Design review: a 93-residue minibinder against a cupin type-2 domain-containing protein

The target is a cupin type-2 domain-containing protein; the sequence shown may be one domain of it.

Target sequence: METVELHPKGWGYEKWIVNTDEYCGKLLFFEEGKRCSWHYHKLKDETFYLQSGKMLLYYGDSDDLNLAKDRILEPGDKFHIYRGLRHQMVAVEPSELFEFSTQHFEDDSYRVIKGD

Starting binder, the first template: GYEEEAREYRERIIDLAERILEAEDEEEIERLFEELGEVIEEYYEFLKRVAGAPGAEKLLEDQKVLYVEYKLYADEPEIAGKRLARAALRALR

This is the structural model for those sequences.
């Protein structure tokens, strides 16, 4: 029986469900009021799906967070994070977010502004 | 009841947000951001006090989003100042 890797974060945790050379699946849990980094990926193409809670998504094509667009995600919503798209997720409430993506690489996260 | 006071809070927030977007001086943006943050918190606290009244719960839910946005970068207005101003206008206009 395989076990799910659990990765603590300053904003909550990630459960790494699967990561192959063809696809990756993660469950991200965010504590209320916490945020991940404002960042982008060069290799990963991903889609977020909000399972529970309420999240604010900032996104844009430039490093300048002041130019970012925003979107409120509610349970059942999804959002495509294409390669190069800067993004940051913020939890208004405790939130469970699924990530479906191509393969995850540790050196593929380009952090512009650190998160919690 | 509470609707008039809530409207006054929203008008204050909108005014501060518009002034931030027009400002070019970093010291002015910082002062306005601090003032905006104070009003955002005051309105949030006010809404919590009146949350049982008809219609107030929705206002509280909406204001919680803005409150969270403010708290995330409260110490870094140069990163978040115009972003918070735009968020306030989208939420309240």

Every structure, contact and change in binding described here is computed, not measured.

1. The changes are L72D and R86K. Given both, the variant is expected to fall far short of the template in binding the target. In the template, L72 on helix 3 lies against the target's R35 and V90, and the R86 side chain on helix 4 hydrogen-bonds to the backbone of the target's N66. The variant's modelled position is too uncertain to read new contacts. One plausible reason is that a charged aspartate suits nonpolar V90 poorly. The template stays.

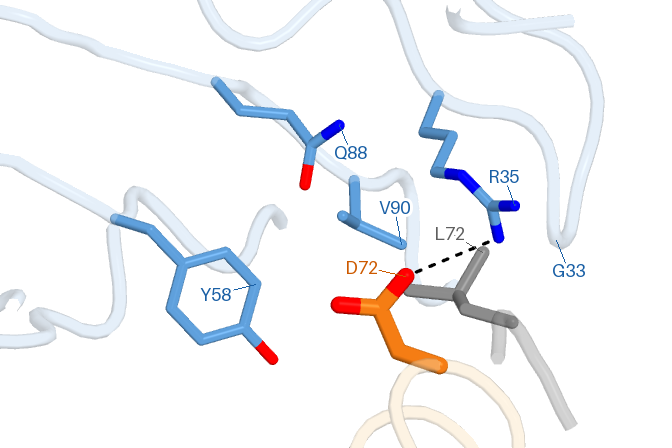
Close-up of L72D, with the old side chain in gray, the new one in orange and the target's residues, including R35 and V90, in blue. These views use one predicted model apiece and draw its polar contacts as dashes; the text counts only contacts that most of the models share.

2. The changes are V68T and Y73D, both on helix 3. The variant's predicted affinity is maintained, about level with the template. V68 packs against the target's V92; T68 makes only light contact with V90, A91 and V92. Y73 packs on the target's R35 and L65 and hydrogen-bonds to Q88, while D73 just grazes R35. The opposite charges of D73 and R35 may offset some of that loss. The template stays.

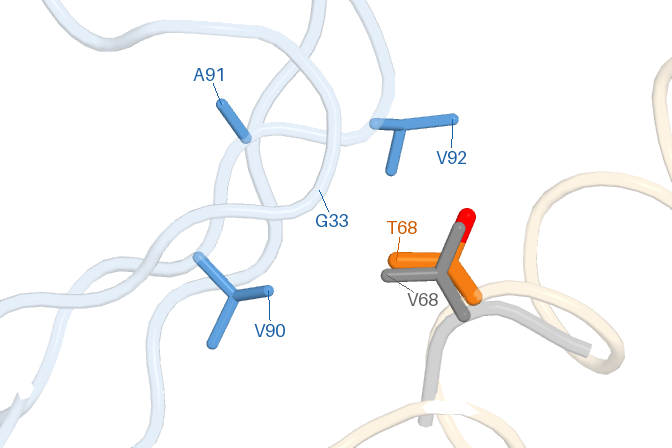
Close-up of V68T beside the target's V90, A91 and V92.

3. The changes are L72E and G81Y. Predicted affinity annotation (L72E, G81Y): a large decline from the template. L72 again starts against the target's R35 and V90, and G81 on helix 4 lightly touches N66. No trustworthy placement emerges for the variant, so its new contacts are unknown. Glutamate, like aspartate, brings charge to the nonpolar V90, which may be part of the problem; tyrosine's added bulk at 81 could also matter. The template stays.

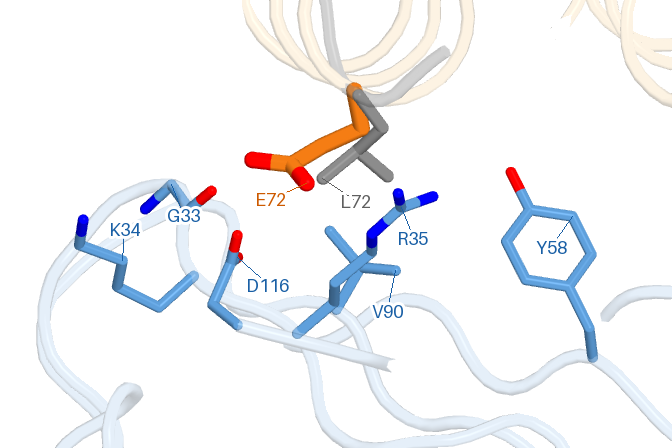
Close-up of L72E with the target's R35, Y58 and V90.

4. The changes are E69R on helix 3 and I79A on helix 4. Provided both are present, the binder's hold on the target is predicted to tighten. E69 sits near the target's D70, a like charge; R69 forms a salt bridge with D70 and keeps its contact with L56 and its hydrogen bond to Y58. I79 has a backbone hydrogen bond to N66, but A79 only brushes that residue. Swapping repulsion for attraction at 69 probably helps, though I79A is not tested apart from it. Both changes enter the template.

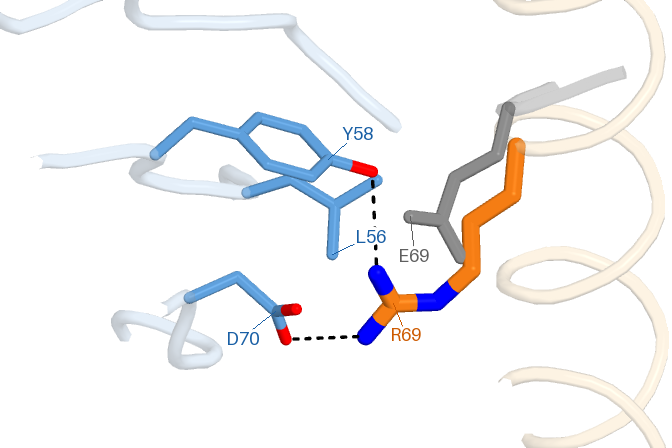
Close-up of E69R with the target's L56, Y58 and D70.

5. The changes are L84H and A87L, both on helix 4. Binding of the target after them is predicted to deteriorate badly. Neither original residue has a steady contact with the target, and the variant's pose is unreliable. The contacts therefore don't explain the result; a disturbance within the binder itself is possible, since histidine is more polar than leucine and leucine is bulkier than alanine. The template stays.

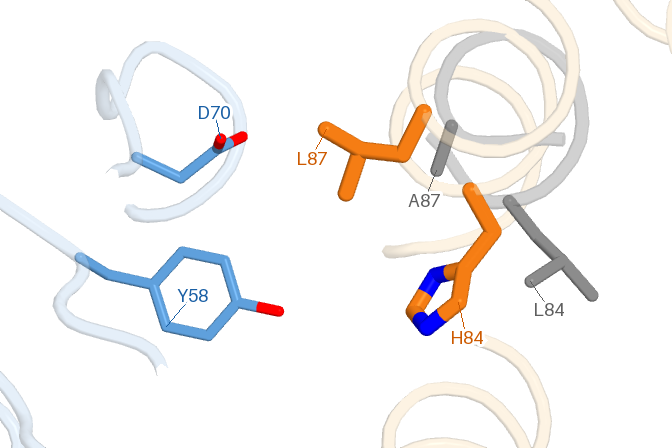
Close-up of L84H and A87L near the target's Y58 and D70.

6. The changes are E78N and R90A on helix 4. Given both, the variant is expected to fall far short of the template in binding the target. N78 gains a backbone hydrogen bond to the target's N66, where E78 has only slight contact. R90 forms a salt bridge with D70, and A90 has no steady contact. Losing that pairing of opposite charges is a likely contributor, though the two changes are not separated. The template stays.

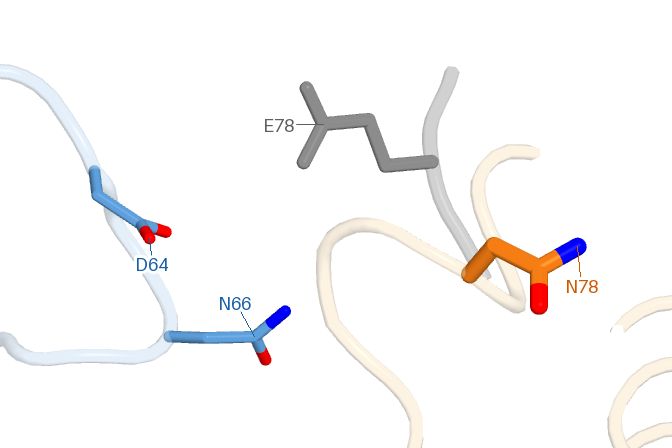
Close-up of E78N with the target's D64 and N66.

7. The changes are R69L and R86F. The variant's predicted affinity decreases, by a plain margin. L69 still packs on the target's L56 but, being uncharged, cannot keep the salt bridge with D70; the hydrogen bond to Y58 goes too. R86 lightly touches N66, and F86 finds no steady partner. Elsewhere, the binder's E76 gains a salt bridge with R35. Which loss matters most is not resolved. The template stays.

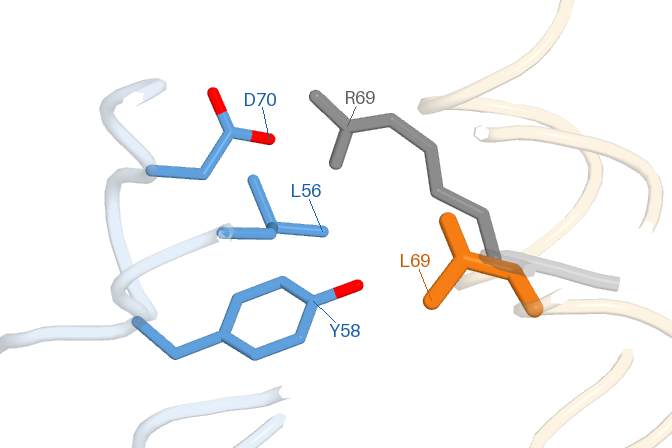
Close-up of R69L with the target's L56, Y58 and D70.

8. The changes are E76D, in the loop before helix 4, and A79V, on that helix. Predicted affinity annotation (E76D, A79V): a decline from the template. E76 has slight contact with the target's L65, whereas D76 lightly touches N66. V79 packs on N66 more fully than A79 does, yet this brings no predicted gain. Valine's extra bulk may fit less well here, but the contacts don't settle it. The template stays.

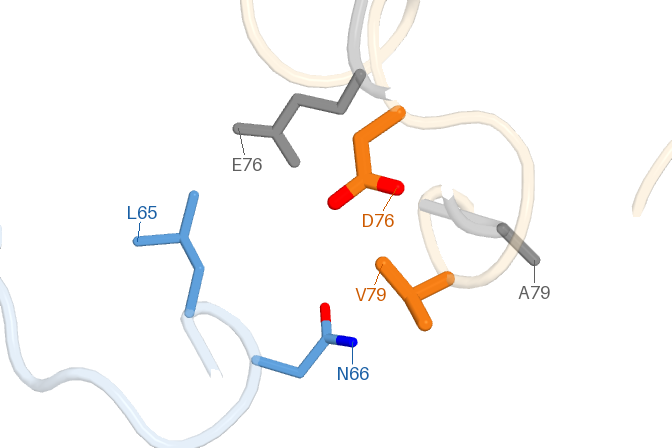
Close-up of E76D and A79V with the target's L65 and N66.

9. The changes are K64Y on helix 3 and D75P in the following loop. Provided both are present, the binder's hold on the target is predicted to loosen greatly. K64 pairs with the target's E32 and packs on V92, while D75 pairs with R35. Neither tyrosine nor proline can supply the charge it replaces, a likely reason for the fall, although the variant's uncertain pose hides its actual contacts. The template stays.

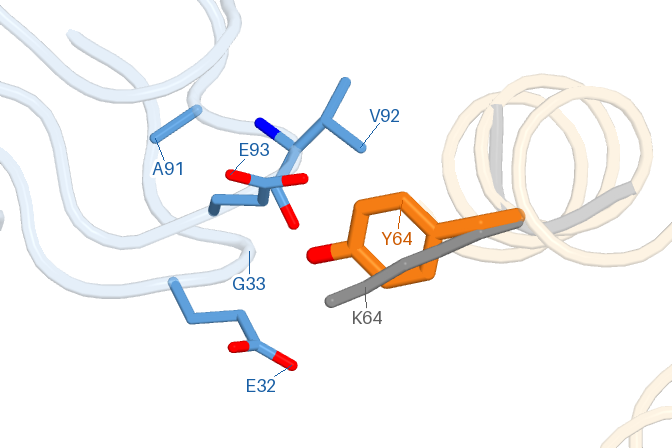
Close-up of K64Y, laid onto the earlier design's pose, with the target's E32 and V92.

10. The changes are E61K and R69V, both on helix 3. Binding of the target after them is predicted to deteriorate, by a plain margin. Position 61 lightly touches the target's K54 before and after, but the change puts two positive charges near each other, which may be unfavorable. V69 keeps only slight contact with L56 and Y58, without R69's salt bridge to D70. The two effects are not separated. The template stays.

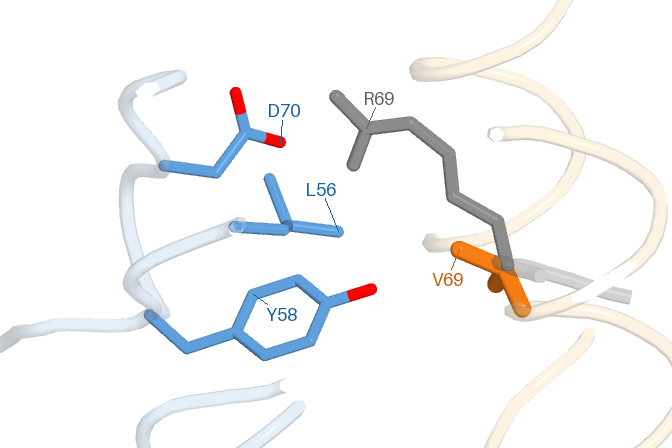
Close-up of R69V with the target's L56, Y58 and D70.

11. The changes are R69M on helix 3 and R83K on helix 4. Given both, the variant is expected to fall far short of the template in binding the target. R69 pairs with the target's D70, and R83 packs on L65 and N66. Methionine removes the charge at 69, whereas lysine retains it at 83. With no dependable pose for the variant, the contacts cannot show which change does the damage. The template stays.

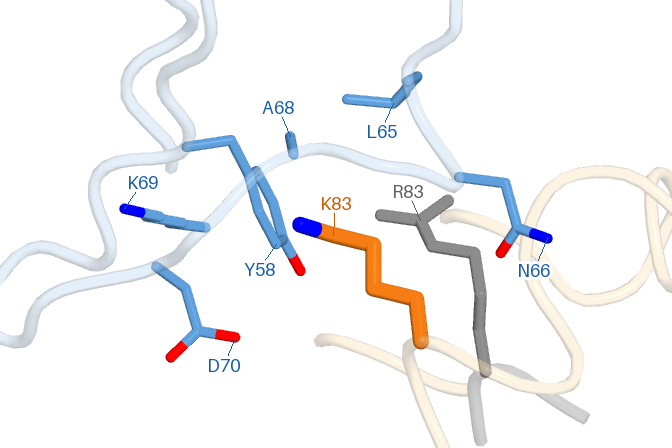
Close-up of R83K with the target's Y58, L65, N66 and D70.

12. The changes are E78D and R83H on helix 4. The variant's predicted affinity decreases sharply. E78's light contact with the target's N66 disappears with D78. R83 packs on both L65 and N66, but H83 keeps only N66. These losses look small beside the size of the predicted drop, so the contacts don't fully explain it. The template stays.

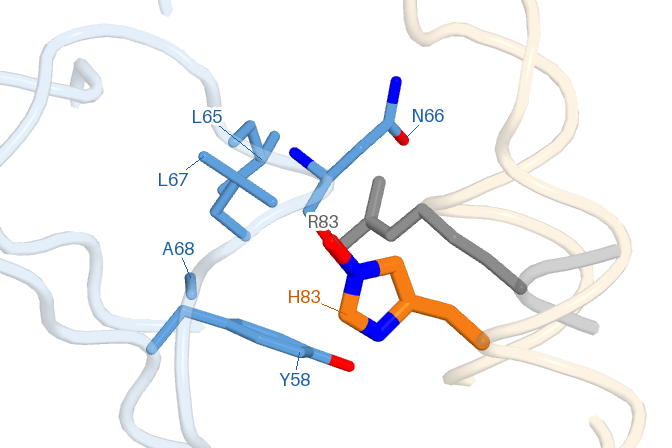
Close-up of R83H with the target's Y58, L65 and N66.

13. The changes are R69H and E76Y. Predicted affinity annotation (R69H, E76Y): a decline from the template. H69 packs on the target's L56, Y58 and D70 and keeps the hydrogen bond to Y58, but loses the salt bridge. Y76 gains much: packing on L65 and I113, and hydrogen bonds to R35 and the backbone of K114. More contacts do not bring a better prediction here, and the contact pattern does not say why. The template stays.

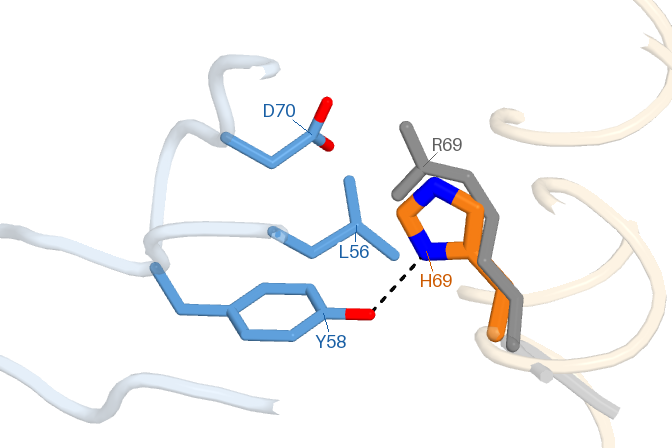
Close-up of R69H with the target's L56, Y58 and D70.

14. The changes are L72A on helix 3 and R83V on helix 4. Provided both are present, the binder's hold on the target is predicted to tighten. A72 still packs on the target's V90 and gains a backbone hydrogen bond to R35, while giving up side-chain packing on R35 and Y58. V83 trades R83's contact with L65 and N66 for packing on Y58 and a backbone hydrogen bond to N66. Y73 now also reaches R35, L65 and Q88. Small nonpolar side chains seem to suit both places, though neither change is isolated. Both enter the template.

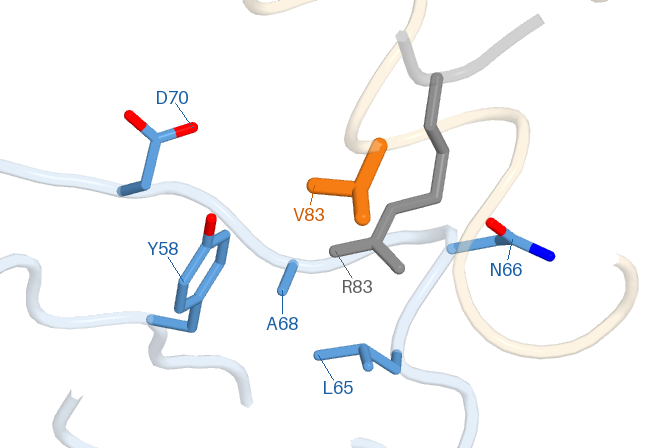
Close-up of R83V with the target's Y58, L65 and N66.

15. The changes are Y73N and A87L. Binding of the target after them is predicted to deteriorate badly. Y73 packs on the target's R35, Y58, L65 and Q88 and hydrogen-bonds to Q88; N73 keeps only a hydrogen bond to R35. L87 lightly touches L56, Y58 and D70, where A87 has no steady contact. The smaller, non-aromatic asparagine gives up much packing, but that need not be the main cause. The template stays.

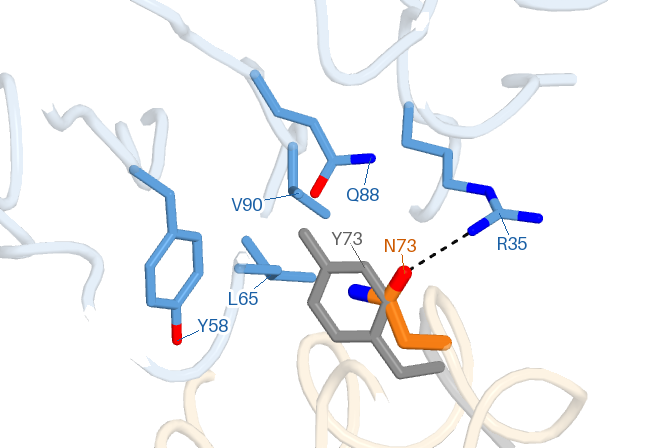
Close-up of Y73N with the target's R35, Y58, L65 and Q88.

16. The changes are E41K on helix 2 and A87L on helix 4. Given both, the variant is expected to fall far short of the template in binding the target. Neither original residue steadily contacts the target, and the variant has no reliable pose. Contacts cannot explain the result, though leucine's greater bulk at 87 may disturb the fit. The template stays.

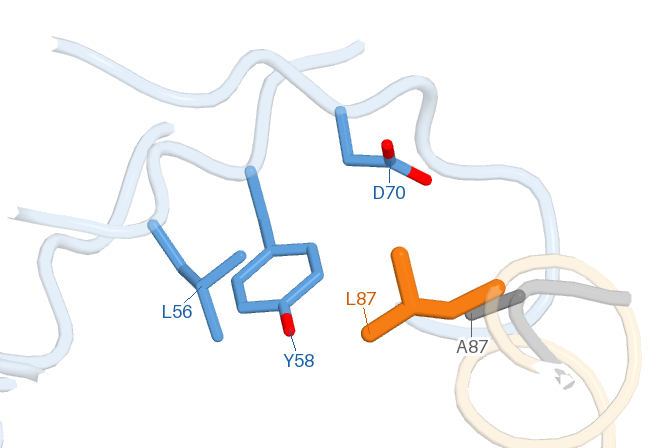
Close-up of A87L with the target's L56, Y58 and D70.

17. The changes are A74K, in the loop after helix 3, and A87L. The variant's predicted affinity decreases sharply. Position 74 has no steady contact with the target before or after. L87 lightly touches Y58 and D70; meanwhile R69 loses its salt bridge with D70, and Y73 its packing on Y58. A bulky nonpolar side chain arriving beside D70 may upset these neighbors. The template stays.

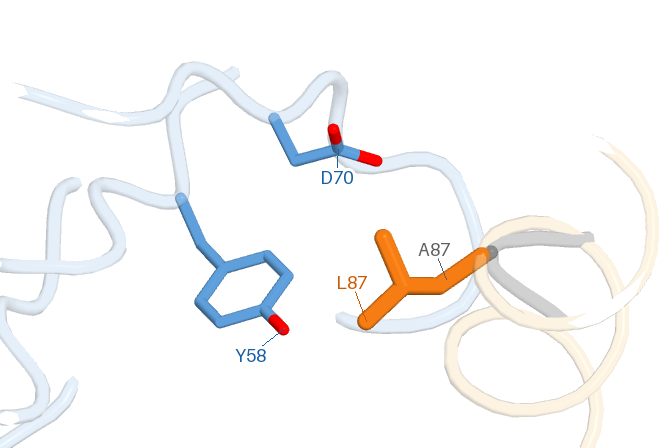
Close-up of A87L with the target's Y58 and D70.

18. The changes are R69A and V83R. Predicted affinity annotation (R69A, V83R): a large decline from the template. A69 only grazes the target's L56 and Y58 and loses the salt bridge with D70. R83 adds contacts with L65, yet G81 and K82 lose their backbone hydrogen bonds to N66. The larger, charged arginine may disturb that stretch of helix 4, though R69A could also contribute. The template stays.

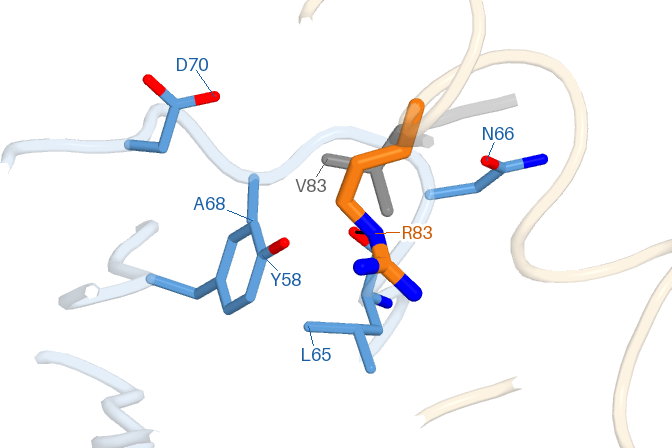
Close-up of V83R with the target's Y58, L65 and N66.

19. The changes are R69A and Y73N, both on helix 3. Provided both are present, the binder's hold on the target is predicted to stay about the same. A69 again gives up the salt bridge with D70. N73 loses Y73's packing but hydrogen-bonds to R35 and Q88, and its polarity may help preserve the link to Q88. D75 also replaces E76 as the salt-bridge partner of R35. The template stays.

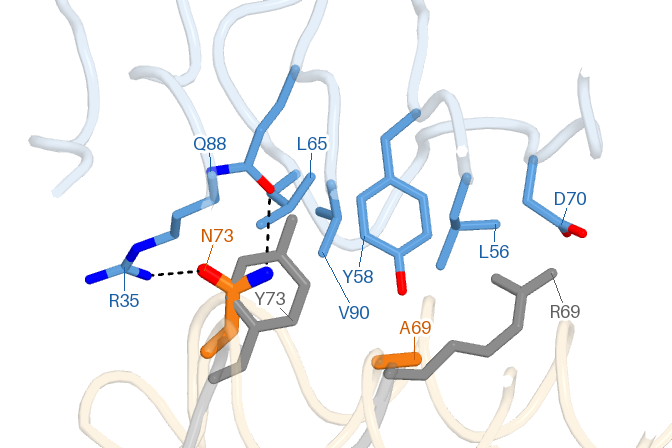
Close-up of R69A and Y73N with the target's R35, Y58, D70 and Q88.

The best design overall is the template set at step 14, with E69R, I79A, L72A and R83V. It is predicted to bind far better than the starting design.

Final binder: GYEEEAREYRERIIDLAERILEAEDEEEIERLFEELGEVIEEYYEFLKRVAGAPGAEKLLEDQKVLYVRYKAYADEPEAAGKVLARAALRALR

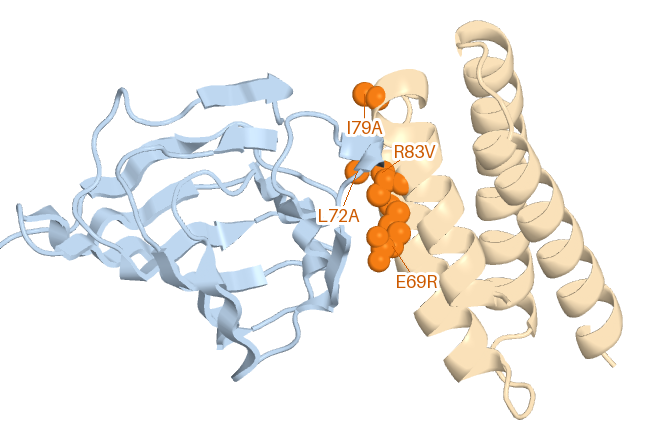
The whole final complex, with the target in pale blue, the binder in pale orange and the side chains that differ from the start as orange spheres.

What this target wants from a binder

The predictions favor a helix 3 that matches the target's charges at its edges and stays nonpolar between them. Lysine at 64 suits E32 and V92. Arginine at 69 suits D70, L56 and Y58, and an acid there sits badly beside D70. The level result with R69A and Y73N leaves open how much the arginine itself is needed. At 72, a small nonpolar residue is favored against V90; both acids tried there come with large predicted losses. Tyrosine at 73 makes broad contact with R35, Y58, L65 and Q88, but polar replacements hold level in two pairings, so it does not look essential.

In the loop, acids at 75 and 76 can pair with R35. Replacing them brings no predicted gain in any pairing tried.

Helix 4 should keep its backbone hydrogen bonds to N66, made from 78, 79, 81, 82 and 83. Alanine at 79 and valine at 83 are favored, while arginine, lysine or histidine at 83 accompanies large predicted losses. Arginine is the best choice seen at 86, where its side chain reaches the backbone of N66 and A68, and at 90, where it pairs with D70.

Avoid leucine at 87: all four pairings containing it are predicted to be far worse, although it is never tested alone. Avoid lysine at 61 too, near the target's K54, with the same caution. Above all, the predictions favor well-matched contacts over simply more of them.